Target, a DUF1330 domain-containing protein from Cyanobacteriota (possibly one domain of it): MDAQYSLSVCAIEARPWVIVLIQPNAQRSDLVRFRNRQDAQDHLRALQRFMPKTQFELVFDPPAQLSLD

Starting binder, a nanobody of 124 residues: QVQLQESGGGLVQPGGSLRLSCAASGFTSRYSIMSWVRQAPGEGREWVSGILEVFGIIDYADSVKGRFTIARDNVKNTLYLLMDSLKSDDTAVYYCAKSDFLGSSSDGSRNYSWGQGTQVTVSS

Modelled complex:
Amino acid sequence: MDAQYSLSVCAIEARPWVIVLIQPNAQRSDLVRFRNRQDAQDHLRALQRFMPKTQFELVFDPPAQLSLD
Amino acid sequence: QVQLQESGGGLVQPGGSLRLSCAASGFTSRYSIMSWVRQAPGEGREWVSGILEVFGIIDYADSVKGRFTIARDNVKNTLYLLMDSLKSDDTAVYYCAKSDFLGSSSDGSRNYSWGQGTQVTVSS
């Protein structure tokens, strides 16, 4: 039973690079995800260019690892 | 998809004022940056002002700070640029840009959607 069901739990596609906005109340908002780190860095530079007073960070947030079960 | 249309440009004397509008249509989200960027003949694009819509955070280029005001009308989904004390150096095509953070990143991932531009000419 579990084998059929486990195949359908889709993780996030492998886009672990996340640009987040960091707010003073420690709340974080994911803005966009990328598969490729360099693409994420390029996008981050654009955001910082057009909103320089806002804190954006690039965070590595991979999907849950597949169990070895 | 987002469609952007600028309006409000024209010919004005030095010291004059104009209000530019950028109407956004199609699917829009507050998880975006909207910006005004201008391009004078023979020059590169110069960022003028931007707003991060989710938080209402606003920033201006030093060359326009104190003279230009960016404003947004959520009901009309319209971005404004109120320009005062215009100078001949402000002569340019003014573009509205919107960078959305939602949607597919696989084939629609562009930094910006651009409008067609509106010409501002400040007579000498």

The site on the target included a helical face running from D39, D42 and H43 to the nonpolar A46, L47 and F50. A loop carried M51, P52 and K53, and neighboring strands supplied L21, Q23, S29, L31, V32 and F56. Residues are numbered sequentially along each chain, without an antibody numbering scheme.

All structures and outcomes here were predicted by computation, and none came from an assay. Each mutant was compared with the parent sequence, meaning the best binder design up to that point.

## Mutant 1: D59→A

D59 lay in CDR2, the second of the binder's three recognition loops. Its contacts were unknown, because the starting design could not be placed reliably on the target. The model suggested that D59→A hindered recognition. The mutant had no dependable pose either, so the cost of removing the carboxylate went unexplained.

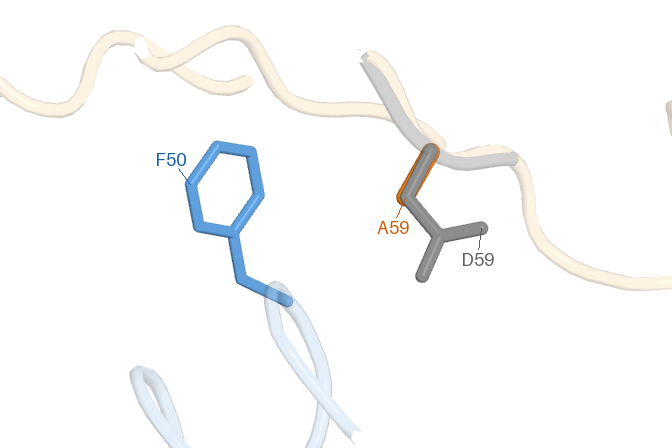
D59→A is shown near target F50, with the old binder laid onto the new pose, the old side chain gray, the new one orange and the target blue. Here and below, any dashes link polar atoms that lie close in one sampled model; a bond that most other predictions lack is treated as absent in the text.

## Mutant 2: D59→M

The same aspartate was replaced with long, nonpolar methionine. In the prediction, this seemed to hurt binding. The placement remained uncertain, and the parent sequence kept D59.

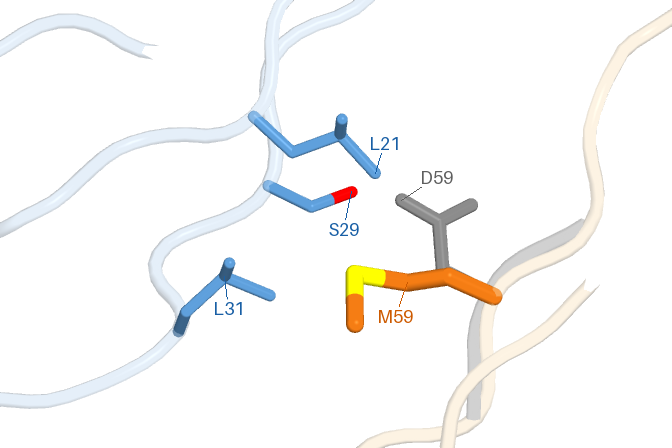
D59→M is overlaid near target L21, S29 and L31.

## Mutant 3: Y112→T

In CDR3, Y112, whose partners were unknown, gave way to the smaller threonine. The expectation was that Y112→T left binding about unchanged. No clear interface emerged.

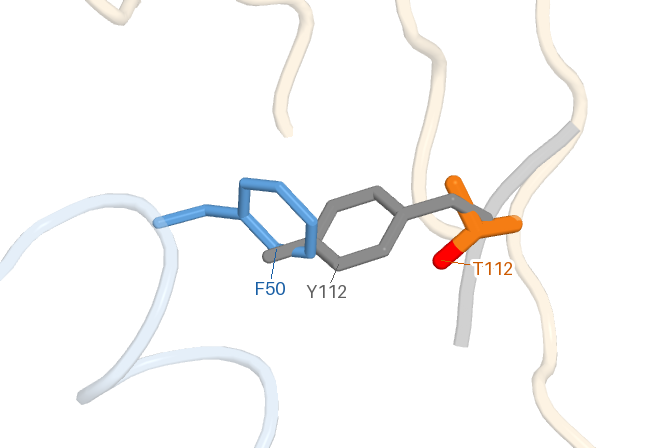
Y112→T is overlaid near target F50.

## Mutant 4: L102→V

L102→V shortened an aliphatic CDR3 side chain with no assignable contacts. The computed result was no appreciable change in binding, and the binder's position stayed unresolved.

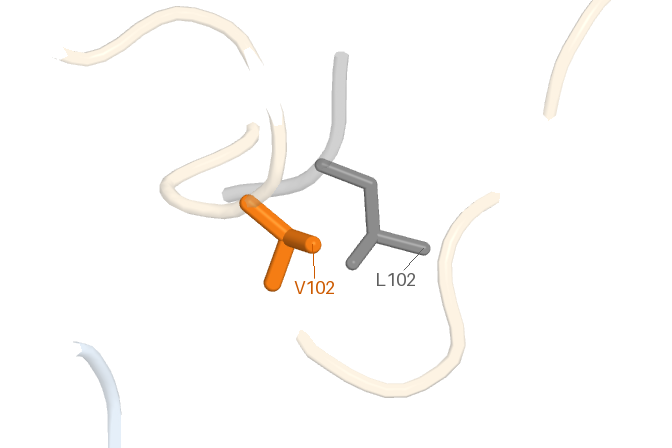
L102→V is overlaid with no target residue close enough to draw.

## Mutant 5: L52→G

L52→G removed a CDR2 side chain whose contacts were also undefined. Modelling indicated poorer recognition of the target. Glycine gives up nonpolar surface and loosens the backbone, but there was no trustworthy structure to support either explanation.

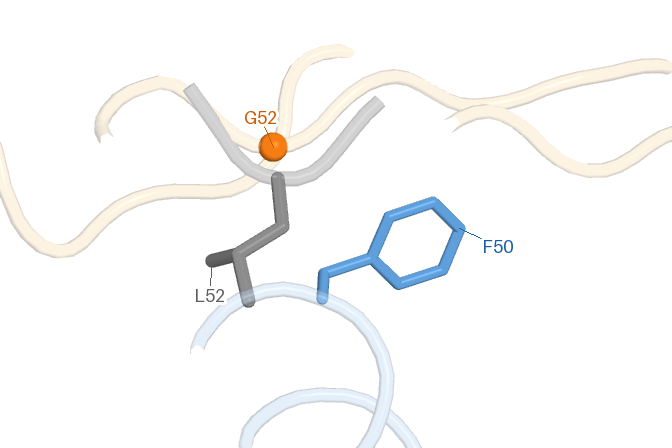
L52→G is overlaid near target F50.

## Mutant 6: F101→M

F101 in CDR3, with no established partners, exchanged its ring for a flexible thioether chain. This seemed not to matter for predicted binding. The pose was still uncertain, and the starting design remained the parent sequence.

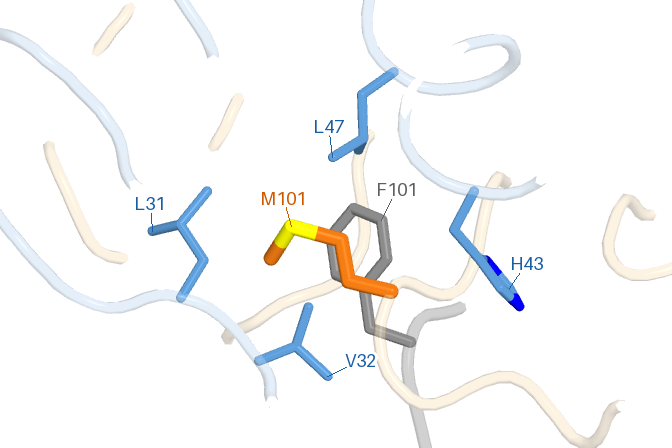
F101→M is overlaid near target L31, V32, H43 and L47.

## Mutant 7: S99→F

Near the beginning of CDR3, small, polar S99, its contacts unknown, became phenylalanine. S99→F was expected to strengthen binding greatly, and the mutant became the parent sequence.

The binder now adopted a well-defined pose, with F99 against target H43, A46, L47 and F50. These residues lie on successive helical turns and form a largely nonpolar surface. A broad ring probably covered that surface as serine could not, anchoring the rest of the interface.

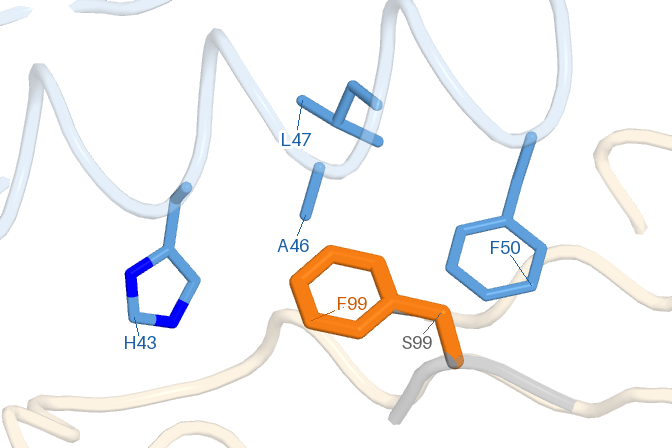
S99→F is overlaid near target H43, A46, L47 and F50.

## Mutant 8: F55→L

F55 in CDR2 rested on target strand residues L21, S29 and L31. With leucine there, the prediction was a binder of about equal strength, and F55 was retained.

L55 reached only target L31. Binder L52 also lost target L21, and binder K65 came near the like charge of target K53. These changes looked unfavorable but cost little, suggesting some tolerance along the strands.

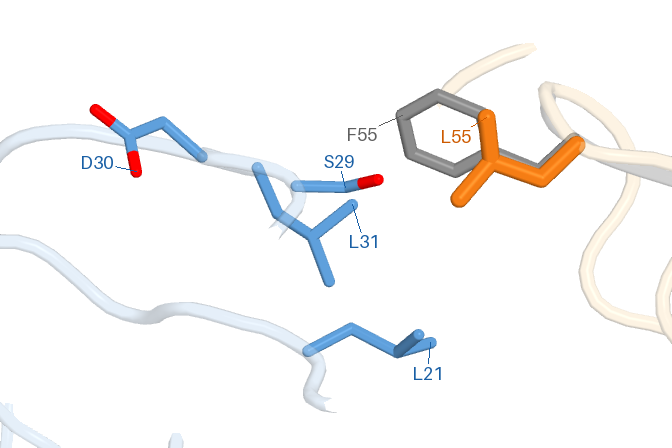
F55→L is shown with target L21, S29, D30 and L31.

## Mutant 9: I33→W

I33 in CDR1, nestled against target L47, F50 and M51, was enlarged to tryptophan. The model suggested that this severely hindered recognition, and the binder could no longer be placed with confidence. I33 shared target L47 and F50 with binder F99, so the bulky indole probably overfilled a closely fitted region.

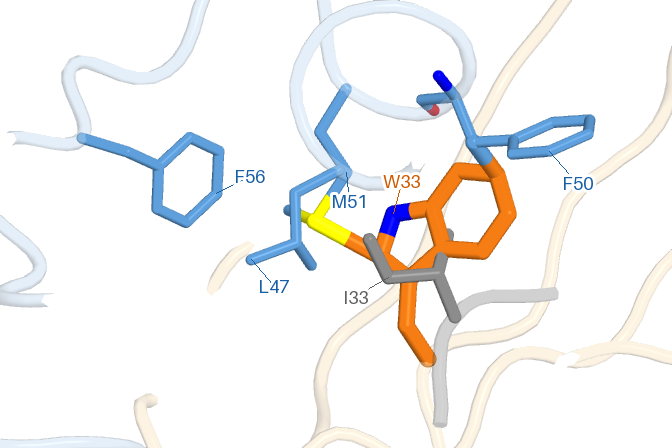
I33→W is shown with target L47, F50, M51 and F56.

## Mutant 10: F99→I

F99, which covered target H43, A46, L47 and F50, was changed to isoleucine. This appeared to hurt computed binding, and F99 stayed.

I99 touched the same residues, although binder L52 lost its contact with target L21. A smaller, branched side chain can reach the same neighbors as a flat ring while covering them less fully, which may explain the decline.

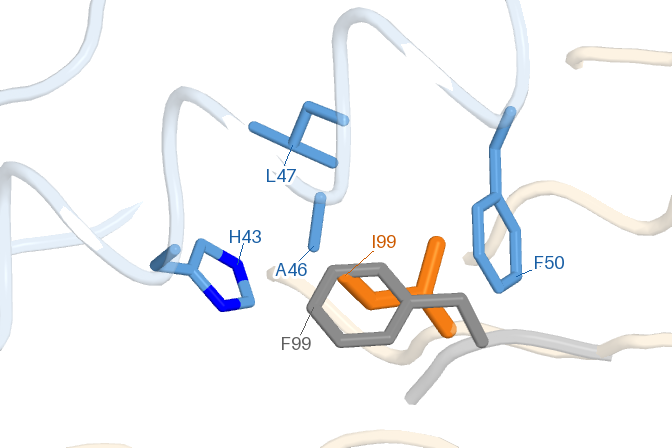
F99→I is shown with target H43, A46, L47 and F50.

## Mutant 11: G108→P

G108 in CDR3 made no persistent contact with the target. Its replacement by proline was predicted to strengthen binding and was carried forward.

P108 lay against target D42, H43 and A46, extending coverage of the helix, while binder framework residue W114 lost contact with target F50. Proline restricts the backbone and supplies a small nonpolar ring, so it may have both steadied the loop and improved packing.

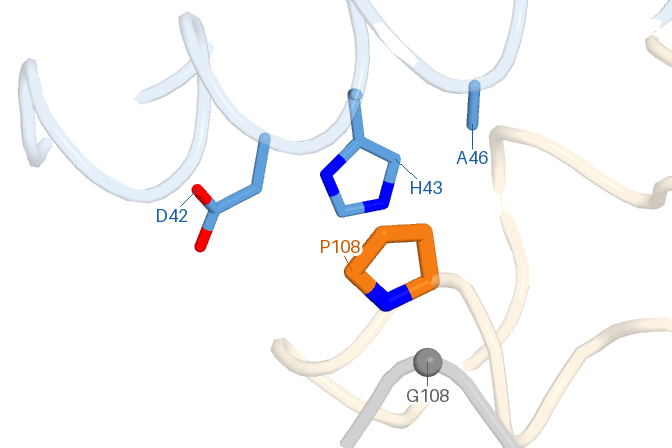
G108→P is shown with target D42, H43 and A46.

## Mutant 12: Y112→I

Y112, which now leaned on target A46 and F50, was changed to isoleucine. The computed result was a better binder, which became the parent sequence.

I112 touched only target F50, but binder W114 regained its contact with that ring. Removing the bulky tyrosine may have let the surrounding side chains settle more closely around it.

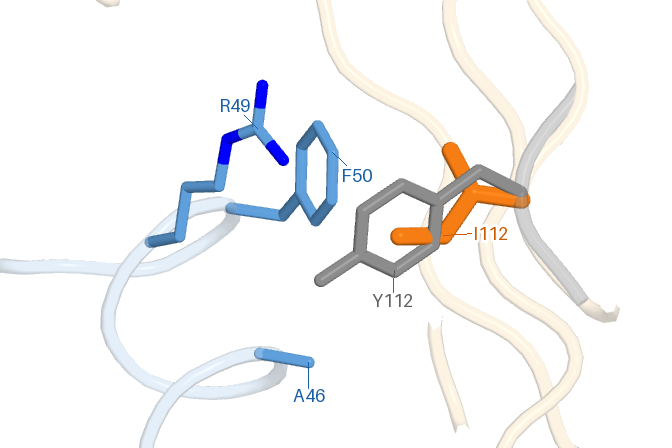
Y112→I is shown with target A46, R49 and F50.

## Mutant 13: S106→N

S106 in CDR3 only grazed target D39 and H43. According to the model, S106→N had no clear effect on recognition, and it was not adopted. N106 made fuller contact with target D39, but a polar contact at the rim of a site competes with water and probably offered little net gain.

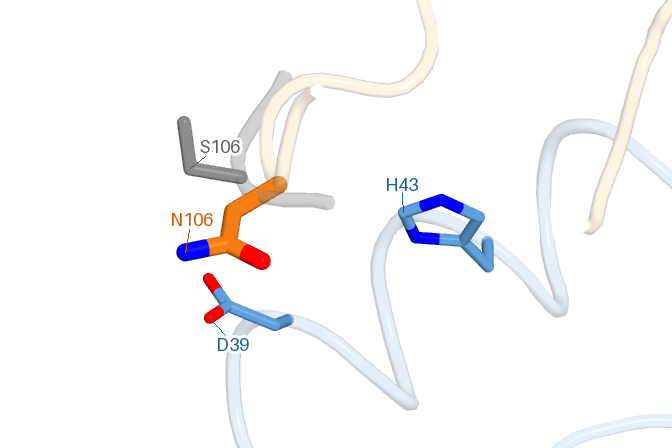
S106→N is shown with target D39 and H43.

## Mutant 14: L102→F

L102, which sat against target V32, was enlarged to phenylalanine. The mutation seemed immaterial to predicted binding, and leucine stayed.

F102 found no consistent partner, while binder L52 gained contact with target F56. The changes may have offset each other, or the contact with target V32 may have contributed little.

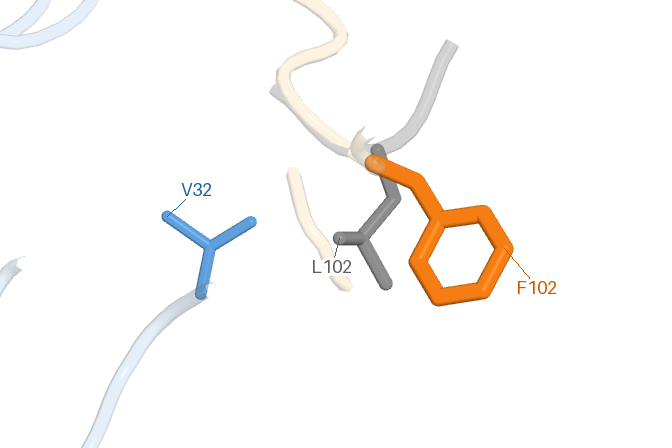
L102→F is shown with target V32.

## Mutant 15: F99→M

Methionine replaced the F99 ring that lay across target H43, A46, L47 and F50. The expected effect was weaker binding, so the parent sequence was kept.

M99 retained target A46, L47 and F50 but lost H43, and a new contact between binder L52 and target F56 did not compensate. Since isoleucine had reached target H43 and also fallen short, the ring's breadth and shape were a likelier explanation than any single contact.

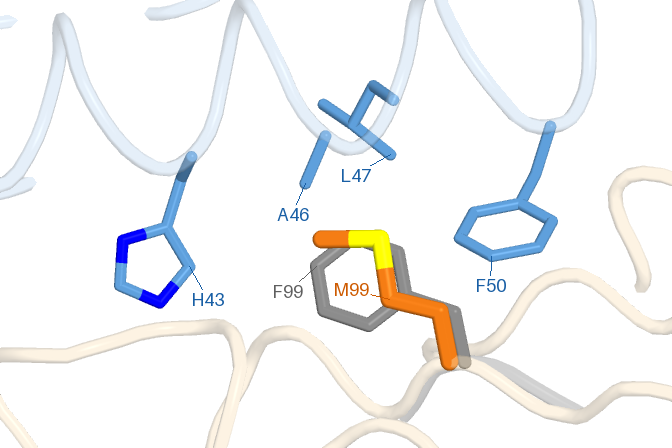
F99→M is shown with target H43, A46, L47 and F50.

## Mutant 16: I51→Y

I51 in CDR2, in only glancing contact with target M51, became tyrosine. The prediction was essentially no change in binding, and I51 was retained. Y51 brushed the same residue just as lightly, suggesting that the added bulk lay outside the interface.

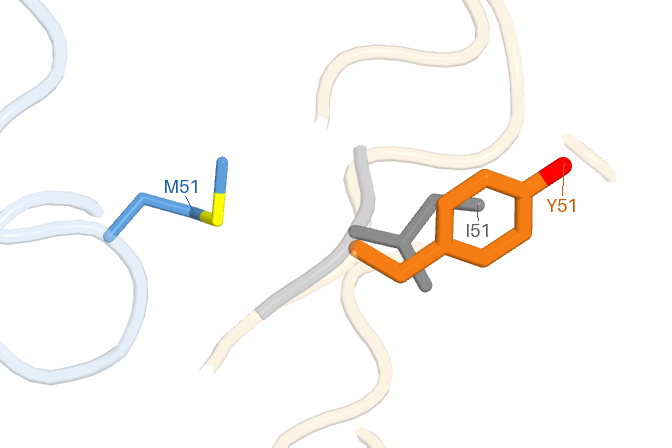
I51→Y is shown with target M51.

## Mutant 17: I112→T

I112, in contact with target F50, was replaced by threonine. The model suggested that recognition was about the same, and isoleucine stayed.

T112 still met target F50. Both side chains are compact and β-branched, so size may have mattered more than polarity. Threonine had shown no advantage over tyrosine in the starting design, perhaps because that advantage depended on F99 or P108.

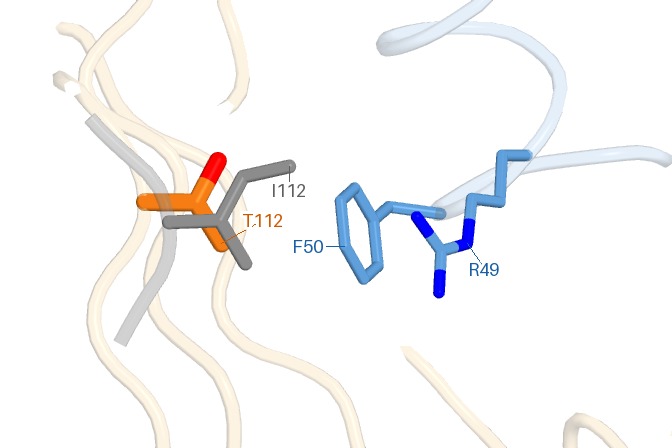
I112→T is shown with target R49 and F50.

## Mutant 18: D59→R

D59 now lay against target K53, and D59→R reversed its charge. This seemed to make little difference to modelled binding and was not carried forward.

R59 rested on target M51 and hydrogen-bonded to the backbone of target K53, while binder L52 lost target L21. Negative charge at position 59 was apparently dispensable in this parent sequence.

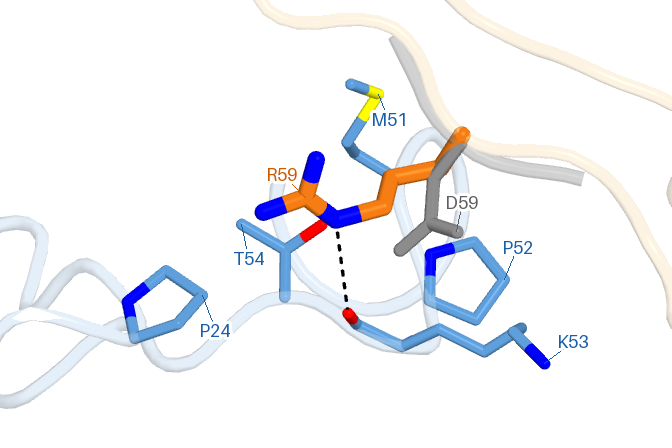
D59→R is shown with target P24, M51, P52, K53 and T54.

## Mutant 19: D59→G

D59→G removed the side chain that touched target K53. Binding was expected to remain about unchanged, and aspartate was kept.

G59 only skimmed target M51, and binder Y60 lost its backbone hydrogen bond to target K53. This edge of the interface appeared forgiving. The contacts did not explain why alanine and methionine had been harmful in the starting design.

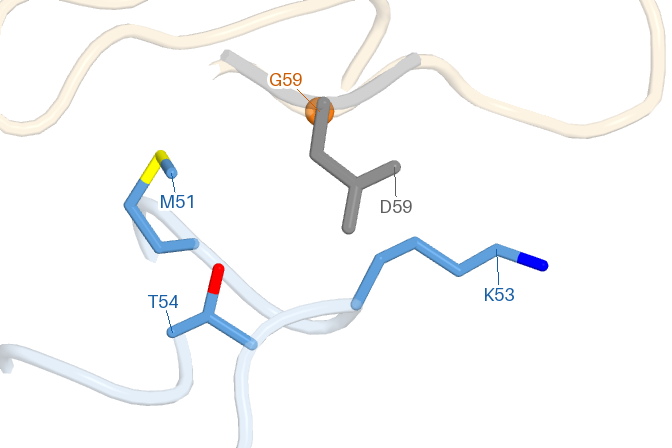
D59→G is shown with target M51, K53 and T54.

## The final design

The best design carried S99→F + G108→P + Y112→I. It had a confidently modelled interface and was predicted to bind far better than the starting nanobody.

Final sequence: QVQLQESGGGLVQPGGSLRLSCAASGFTSRYSIMSWVRQAPGEGREWVSGILEVFGIIDYADSVKGRFTIARDNVKNTLYLLMDSLKSDDTAVYYCAKFDFLGSSSDPSRNISWGQGTQVTVSS

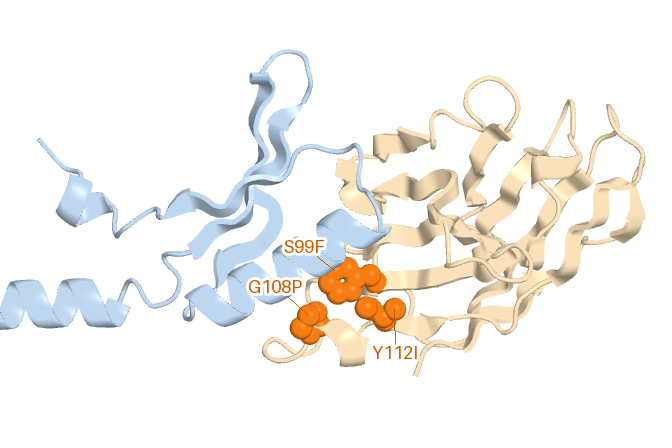
The final complex is shown with the target pale blue, the binder pale orange and the side chains from S99→F + G108→P + Y112→I as orange spheres.

The predictions favored a closely fitted nonpolar surface over the target helix, centered on target F50. Binder I33, W47, A97, F99, I112 and W114 surrounded that residue, and binder S35 and W47 hydrogen-bonded to its backbone. The clearest preferences in the binder were phenylalanine at 99, proline over glycine at 108, a compact branched residue at 112, and isoleucine over tryptophan at 33.

Around this center, binder L52, F55, I57, F101 and L102 covered the target strands, while binder Y60 and D62 met target K53 through a backbone hydrogen bond and a salt bridge, respectively. Once the pose was established, binder positions 51, 55, 59, 102 and 106 tolerated the mutations tried but gained nothing from them. The predictions argued chiefly against excess bulk at 33 or 112, and against serine or even a nonaromatic hydrophobic side chain in place of the ring at 99.